The target is a tetratricopeptide TPR_2 repeat protein from Cyanobacteriota.

Target sequence: MDLNPANVRAWINQGVTFREMGLYDLAVENFDIAGIIGNSLHERIYAERGRAYHLRGDWNCAVADYQNALELLALQPNLINYQQKVQSWLDELLDPSKNFLD

Starting nanobody, numbered sequentially along its chain: QVQLVESGGGLVQAGDSLRLSCAASGRTSSIIAMGWFRQAPGKERERVASITISRGFTDYADSVKGRFTISRDNAKRTLYLQMNTLKPEDTAVYYCAAADRSFQKYWGQGTQVTVSS

Folding the sequences together gives this model.
């Protein structure tokens, strides 16, 4: 029994760091490890990987991940602030006006 | 859709080495990560080692770090687990697993590893 919940979180946190550096391929790799090693935090893994896909230009994969995250977050009212953040990322991606901005 | 077949298990003495293989077939193009899990009698299944398909990032359970090495042959779609310095505590059924982009996991039937003292 792992009494420290750090393993999944550690991979997620490292993935977010790579994404913030613009290293989207490495970010996705970290999120994929987080997803296979445990059954927890899937809503966060989907959301953060979705953001990496979004920023990399993989819009179909991003929409799918964001939708899966929001589906799971709908069951967790204590995470409403995070749910709103993920919704704003999806809204940004689906906004047609951003597709034409210079 | 994905079939996983493990091999290489058996009965060995403490301190011995053993190499497990896992052959993947079927619709493998959507697989993003693979790994080894194990389950000892009366215990919950636990992670052992994982590797990503694209860049080969690895994760190991603390109990096996430094003794076990996960690797993959991309051309053959085969996953390996090299297990060195085996201990009786490593006795378990070892399962190969693969995950797709939706984190749906696919499992092999398992291979028994028994380490006698």

Every structure and binding outcome here was computed, and none was measured by experiment.

## Candidate 1: I51Y

The I51Y variant was predicted to bind the target far less tightly than the baseline, which at this point was the starting nanobody. I51, in the binder's CDR2, had only grazed target I33, and with tyrosine there the complex could not be modelled reliably. This position usually faces into a nanobody's core, so a large aromatic ring may have disturbed the support beneath the loop. The substitution was dropped.

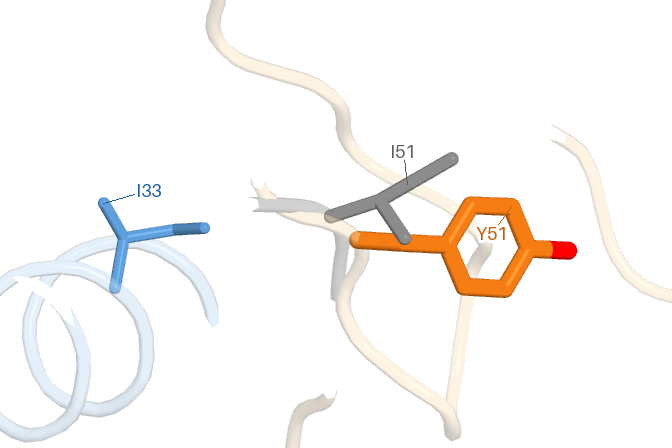
I51Y beside target I33, with the old side chain in gray, the new one in orange and target residues in blue. Each close-up shows one of several predicted models, with close polar atoms joined by dashes; only those that persist from model to model count as bonds in the text.

## Candidate 2: S54E

The predicted effect of S54E on binding was to weaken it sharply. Binder S54 lay in CDR2, just within reach of target E29, and the glutamate variant yielded no dependable bound structure. A plausible cause was repulsion, since the substitution brought a negative charge toward a helix already carrying the acidic D25 and E29. Serine stayed.

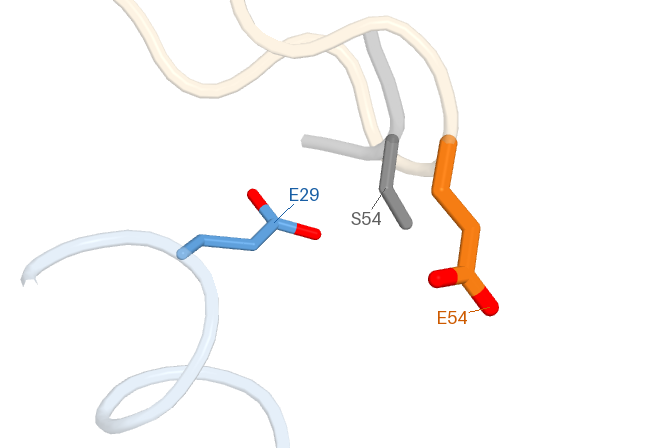
S54E with target E29.

## Candidate 3: S102D

What S102D did, in the model, was reduce binding. In the binder's CDR3, S102 had a backbone hydrogen bond with target Y46. Aspartate preserved that bond and added another, to target N68, so the contacts alone did not explain the decline. A carboxylate pays heavily for leaving water, and the new bond may not have covered the cost. The baseline was unchanged.

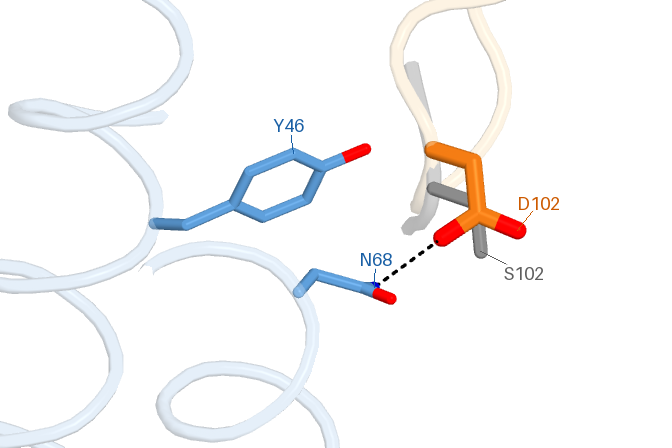
S102D with target Y46 and N68.

## Candidate 4: A33V, M34L and F103R

Together, A33V, M34L and F103R greatly weakened predicted binding to the target. In the binder's CDR1, A33 had rested against target I36, while M34 only brushed it. In CDR3, F103 had lain against target G35, I45, Y46 and R49. The variant had no reliable binding position.

Arginine seemed a poor match for a largely nonpolar patch bordered by the positive R49, and valine might have crowded I36. Because the substitutions arrived together, none could be blamed individually, and all were discarded.

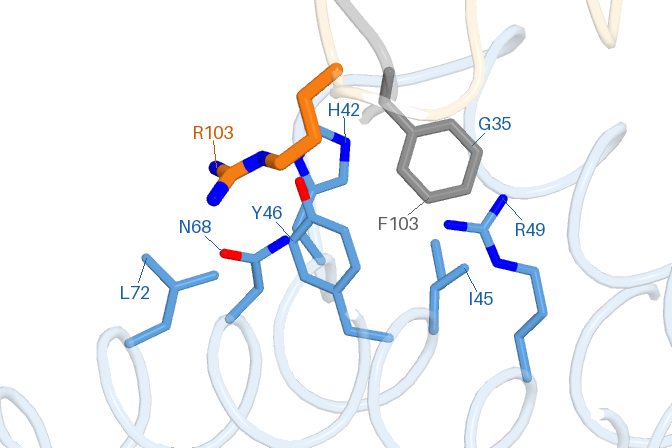
F103R, with the variant laid onto the earlier design's pose, among target G35, H42, I45, Y46, R49, N68 and L72.

## Candidate 5: A99S

Grafting A99S onto the baseline improved its predicted grip on the target. This CDR3 residue sat against target I36 both before and after, and the added hydroxyl showed no hydrogen bond to the target. The visible gain came elsewhere, as the binder's framework residue R47 met target D2 and formed a salt bridge. Serine may have subtly altered the loop or the way the binder was seated. A99S entered the baseline.

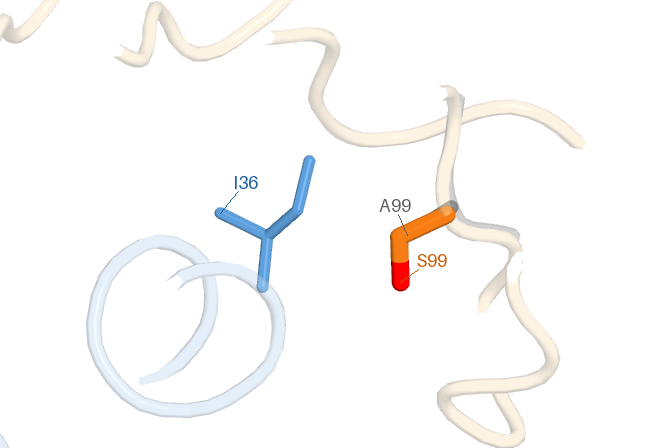
A99S against target I36.

## Candidate 6: F57L

When F57L was made in this binder, predicted binding went up. In the baseline, the CDR2 phenylalanine leaned only on target E29. Leucine kept that contact and also reached target W11, N30 and I33, while framework E44 of the binder came against target L3.

The smaller side chain thus touched more of the target. Branched, flexible leucine probably settled between these helical residues more easily than a flat, rigid ring could. F57L was carried forward alongside A99S.

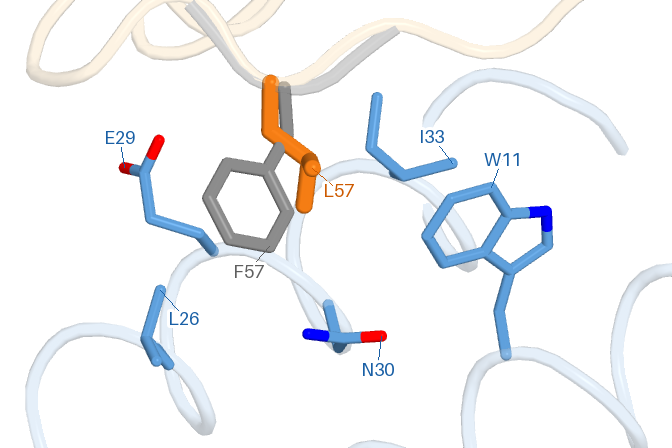
F57L among target W11, L26, E29, N30 and I33.

## Candidate 7: L57Y

The L57Y variant was expected to bind less tightly than the new baseline. Tyrosine retained target W11 and E29 but gave up N30 and I33. The binder also lost the salt bridge from R47 to target D2 and the backbone hydrogen bond between R55 and target E29. With both phenylalanine and tyrosine trailing leucine, this site appeared to suit a compact aliphatic side chain better than an aromatic one. Leucine remained.

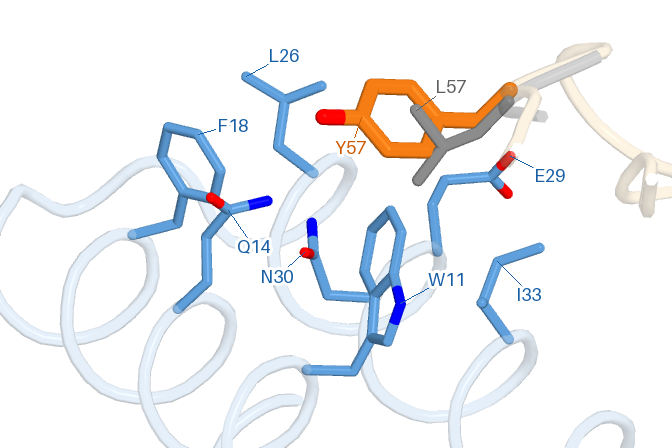
L57Y among target W11, Q14, F18, L26, E29, N30 and I33.

## Candidate 8: S50G

What S50G did to computed binding was weaken it severely. Binder S50, at the base of CDR2, had made light contact with target I33, I36 and I37. Glycine grazed only I33, although binder D59 gained a contact with target I37.

The penalty was large for such faint contacts. Removing the side chain may have left a gap over the target's isoleucines, or made the strand leading into CDR2 too flexible. S50G was set aside.

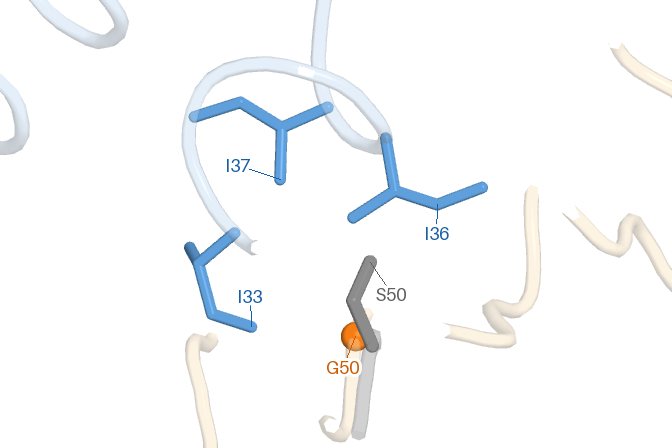
S50G facing target I33, I36 and I37.

## Candidate 9: S99A, Q104E and K105Y

The combination of S99A, Q104E and K105Y, put simply, cut predicted binding drastically. All lay in the binder's CDR3, and the variant could not be placed on the target with confidence. S99A undid the earlier gain beside target I36, while Q104 had no persistent target contact to lose.

K105 had been well connected, lying along target I36 and hydrogen bonding to N39 and the backbone of G35 and G38. Lysine suits such a helix end, where exposed carbonyls welcome a positive hydrogen bond donor. Tyrosine was unlikely to reproduce that arrangement, though its share of the loss was not isolated. None of these substitutions was kept.

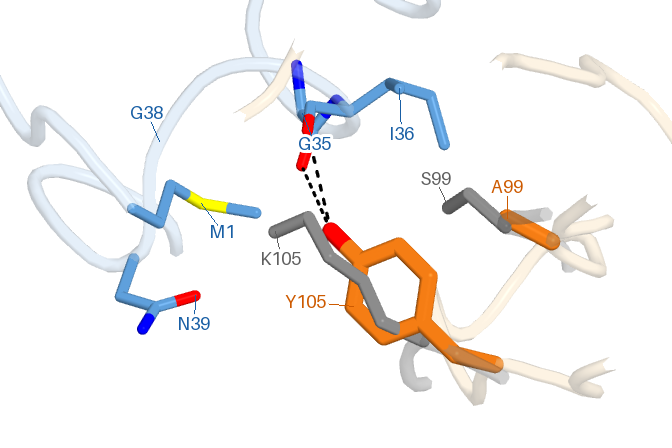
K105Y and S99A with target M1, G35, I36, G38 and N39.

## Candidate 10: A97P

A97P weakened modelled binding to the target. At the base of the binder's CDR3, alanine and proline alike made only glancing contact with target I36. The changes appeared in the framework, where binder F37 gained target I37 but W107 lost target M1. Proline lacks a backbone amide hydrogen and restricts the chain, so it may have distorted the strand that launches CDR3. Alanine was retained.

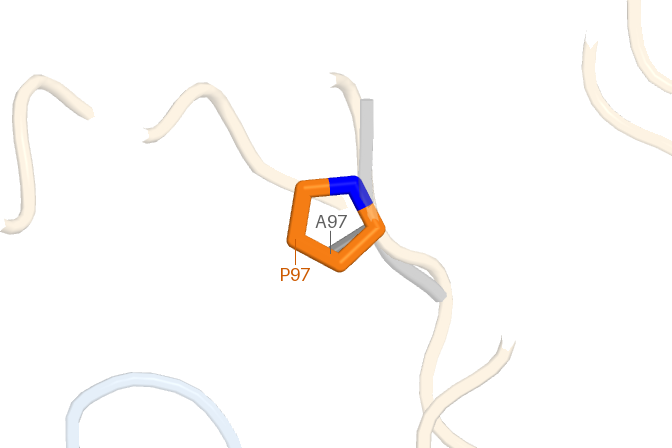
A97P, with no target residue close enough to be drawn.

## Candidate 11: S54I

Adding S54I to the baseline left its predicted grip about the same. Like serine, isoleucine only skimmed target E29. Binder K105 gained a hydrogen bond to the backbone of target I36, while binder E44 lost target L3 and binder L57 lost target I33. These shifts may have offset one another, and the added hydrophobic bulk apparently found nothing to bury itself against. The baseline kept serine.

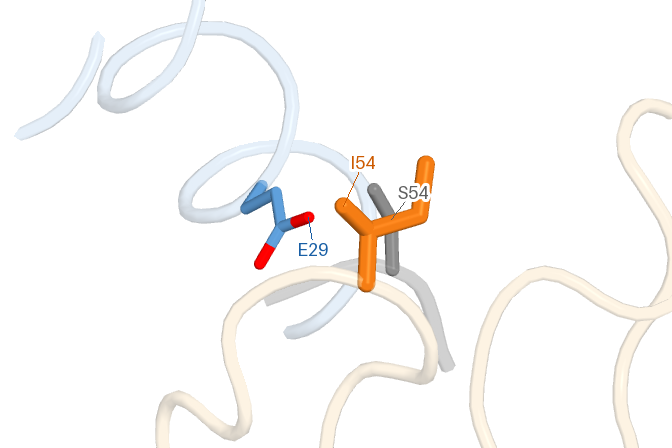
S54I with target E29.

## Candidate 12: S29F, R55Y and F103I

With S29F, R55Y and F103I made together, predicted binding rose. Binder position 29, in CDR1, had no lasting target contact with either side chain. In CDR2, R55Y exchanged a salt bridge to target D25 for a hydrogen bond, while preserving the packing against D25 and E29 and the backbone hydrogen bond to E29.

In CDR3, isoleucine at 103 kept target G35, I45 and Y46, released R49 and picked up H42. Nearby, binder R101 settled against target Y53 and C61, and framework F37 gained target I37. A smaller residue at 103 may have let the loop fit more closely, but no substitution could be credited alone. All three joined the baseline.

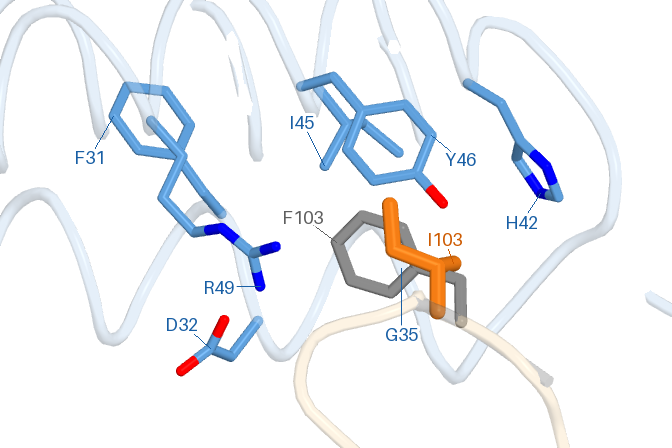
F103I among target F31, D32, G35, H42, I45, Y46 and R49.

## Candidate 13: S54R

The S54R variant was predicted to bind about as well as the updated baseline. Arginine might have paired with target E29, which serine had grazed, but no salt bridge appeared. Instead it lay near the target's R56, another positive charge. Any attraction to the acidic helix may have been balanced by that repulsion. S54R was not adopted.

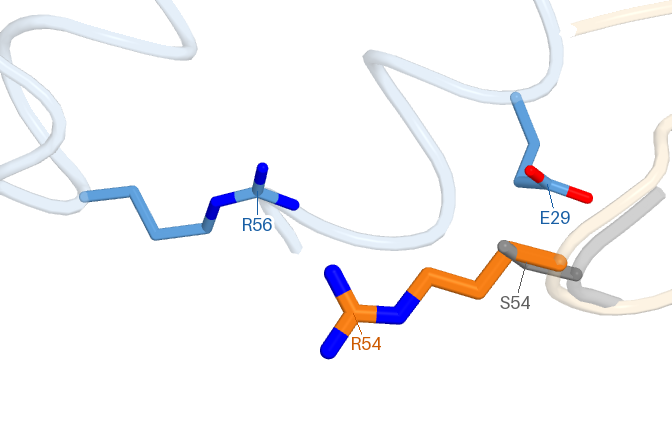
S54R with target E29 and R56.

## Candidate 14: S54T

The expected effect of S54T was to leave binding essentially as it was. Threonine kept the hydroxyl, added a methyl group and stayed in the same marginal contact with target E29. Binder position 54 therefore looked like a rim site, which tolerated several side chains other than glutamate and rewarded none. Serine again stayed.

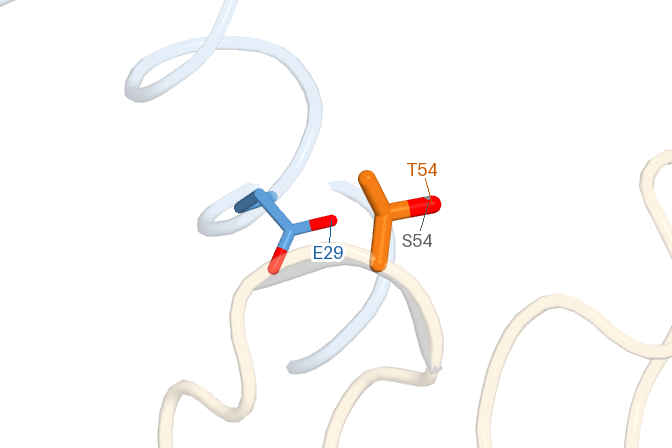
S54T with target E29.

## Candidate 15: G35F, D59A and I103F

What G35F, D59A and I103F did, in the prediction, was reduce binding steeply. At the end of the binder's CDR1, phenylalanine at 35 pressed on target I36, which glycine had scarcely reached. In CDR2, D59A gave up a hydrogen bond to target W11 and packing with W11, I33 and I37, touching L3 instead. Phenylalanine at 103 added target D32 and I36 to the contacts isoleucine had made.

The binder shifted on the target. Its R47 gained target L3, but E44 lost L3 and F37 lost M1 and I37. Extra bulk around I36 may have displaced the binder just as its tie to W11 was removed, though these effects could not be separated. The set was discarded.

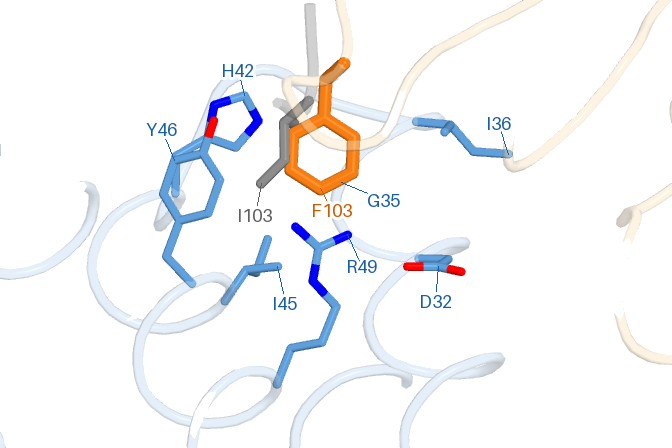
I103F among target D32, G35, I36, H42, I45, Y46 and R49.

## Candidate 16: I51Y

I51Y, now made in the improved baseline, weakened predicted binding. This time a complex could be modelled, and tyrosine merely brushed target I33, as isoleucine had. That contact did not explain the loss, but a setback in both backgrounds fitted a structural role for binder I51 beneath CDR2. Isoleucine was kept.

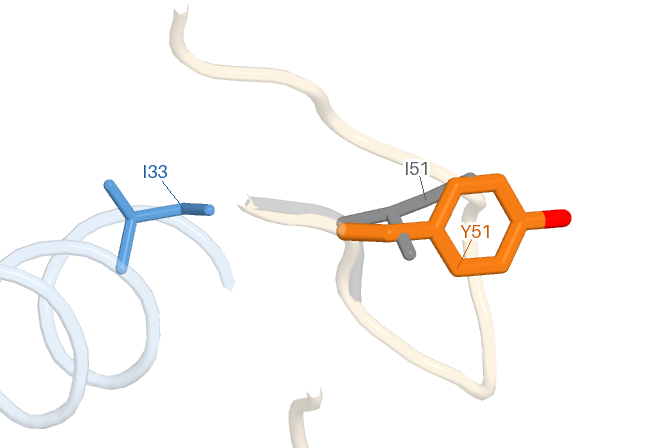
I51Y beside target I33.

## The resulting design

The best design was candidate 12, carrying S29F, R55Y, F57L, A99S and F103I. It was predicted to bind far better than the starting nanobody, and its interface was modelled with confidence.

Final sequence: QVQLVESGGGLVQAGDSLRLSCAASGRTFSIIAMGWFRQAPGKERERVASITISYGLTDYADSVKGRFTISRDNAKRTLYLQMNTLKPEDTAVYYCAASDRSIQKYWGQGTQVTVSS

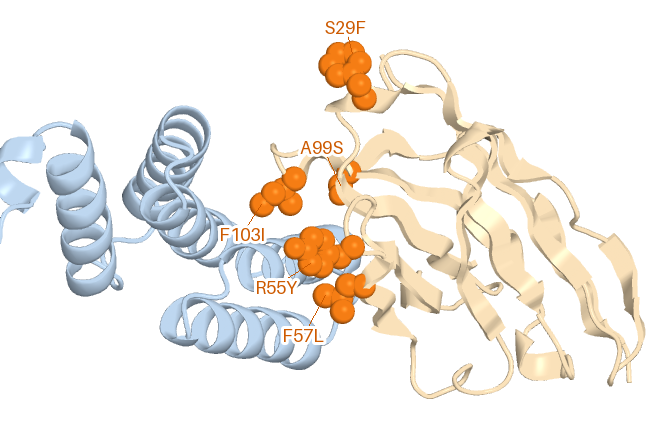
The whole final complex, with the target in pale blue, the binder in pale orange and side chains that differ from the start as orange spheres.

## What the predictions favored

The predictions favored close, compact packing over target I33, I36 and I37. Binder A33 and S99 sat against I36, with serine preferred to alanine at 99. In CDR2, leucine suited position 57 better than either aromatic tried, spanning target W11, E29, N30 and I33. Hydrogen bonding side chains surrounded it: binder T52 to target E29, Y55 to D25, and D59 to W11.

In CDR3, the favored design had a nonpolar residue at 103 against target G35, H42, I45 and Y46, although isoleucine's advantage was never isolated. Binder R101 and S102 made backbone hydrogen bonds with target R49 and Y46, and K105 supplied a long, positive donor for G35, G38 and N39. The framework contributed too, with binder F37, E44, R45, R47 and W107 holding the target's N-terminal residues.

The predictions disfavored acidic residues at binder positions 54 and 102, tyrosine at 51 and 57, glycine at 50 and proline at 97. Combinations that crowded target I36, put arginine at binder 103, or removed binder D59 or K105 also fared badly. Throughout, an added contact was no guarantee of better predicted binding, and the favored substitutions left the surrounding interface largely intact.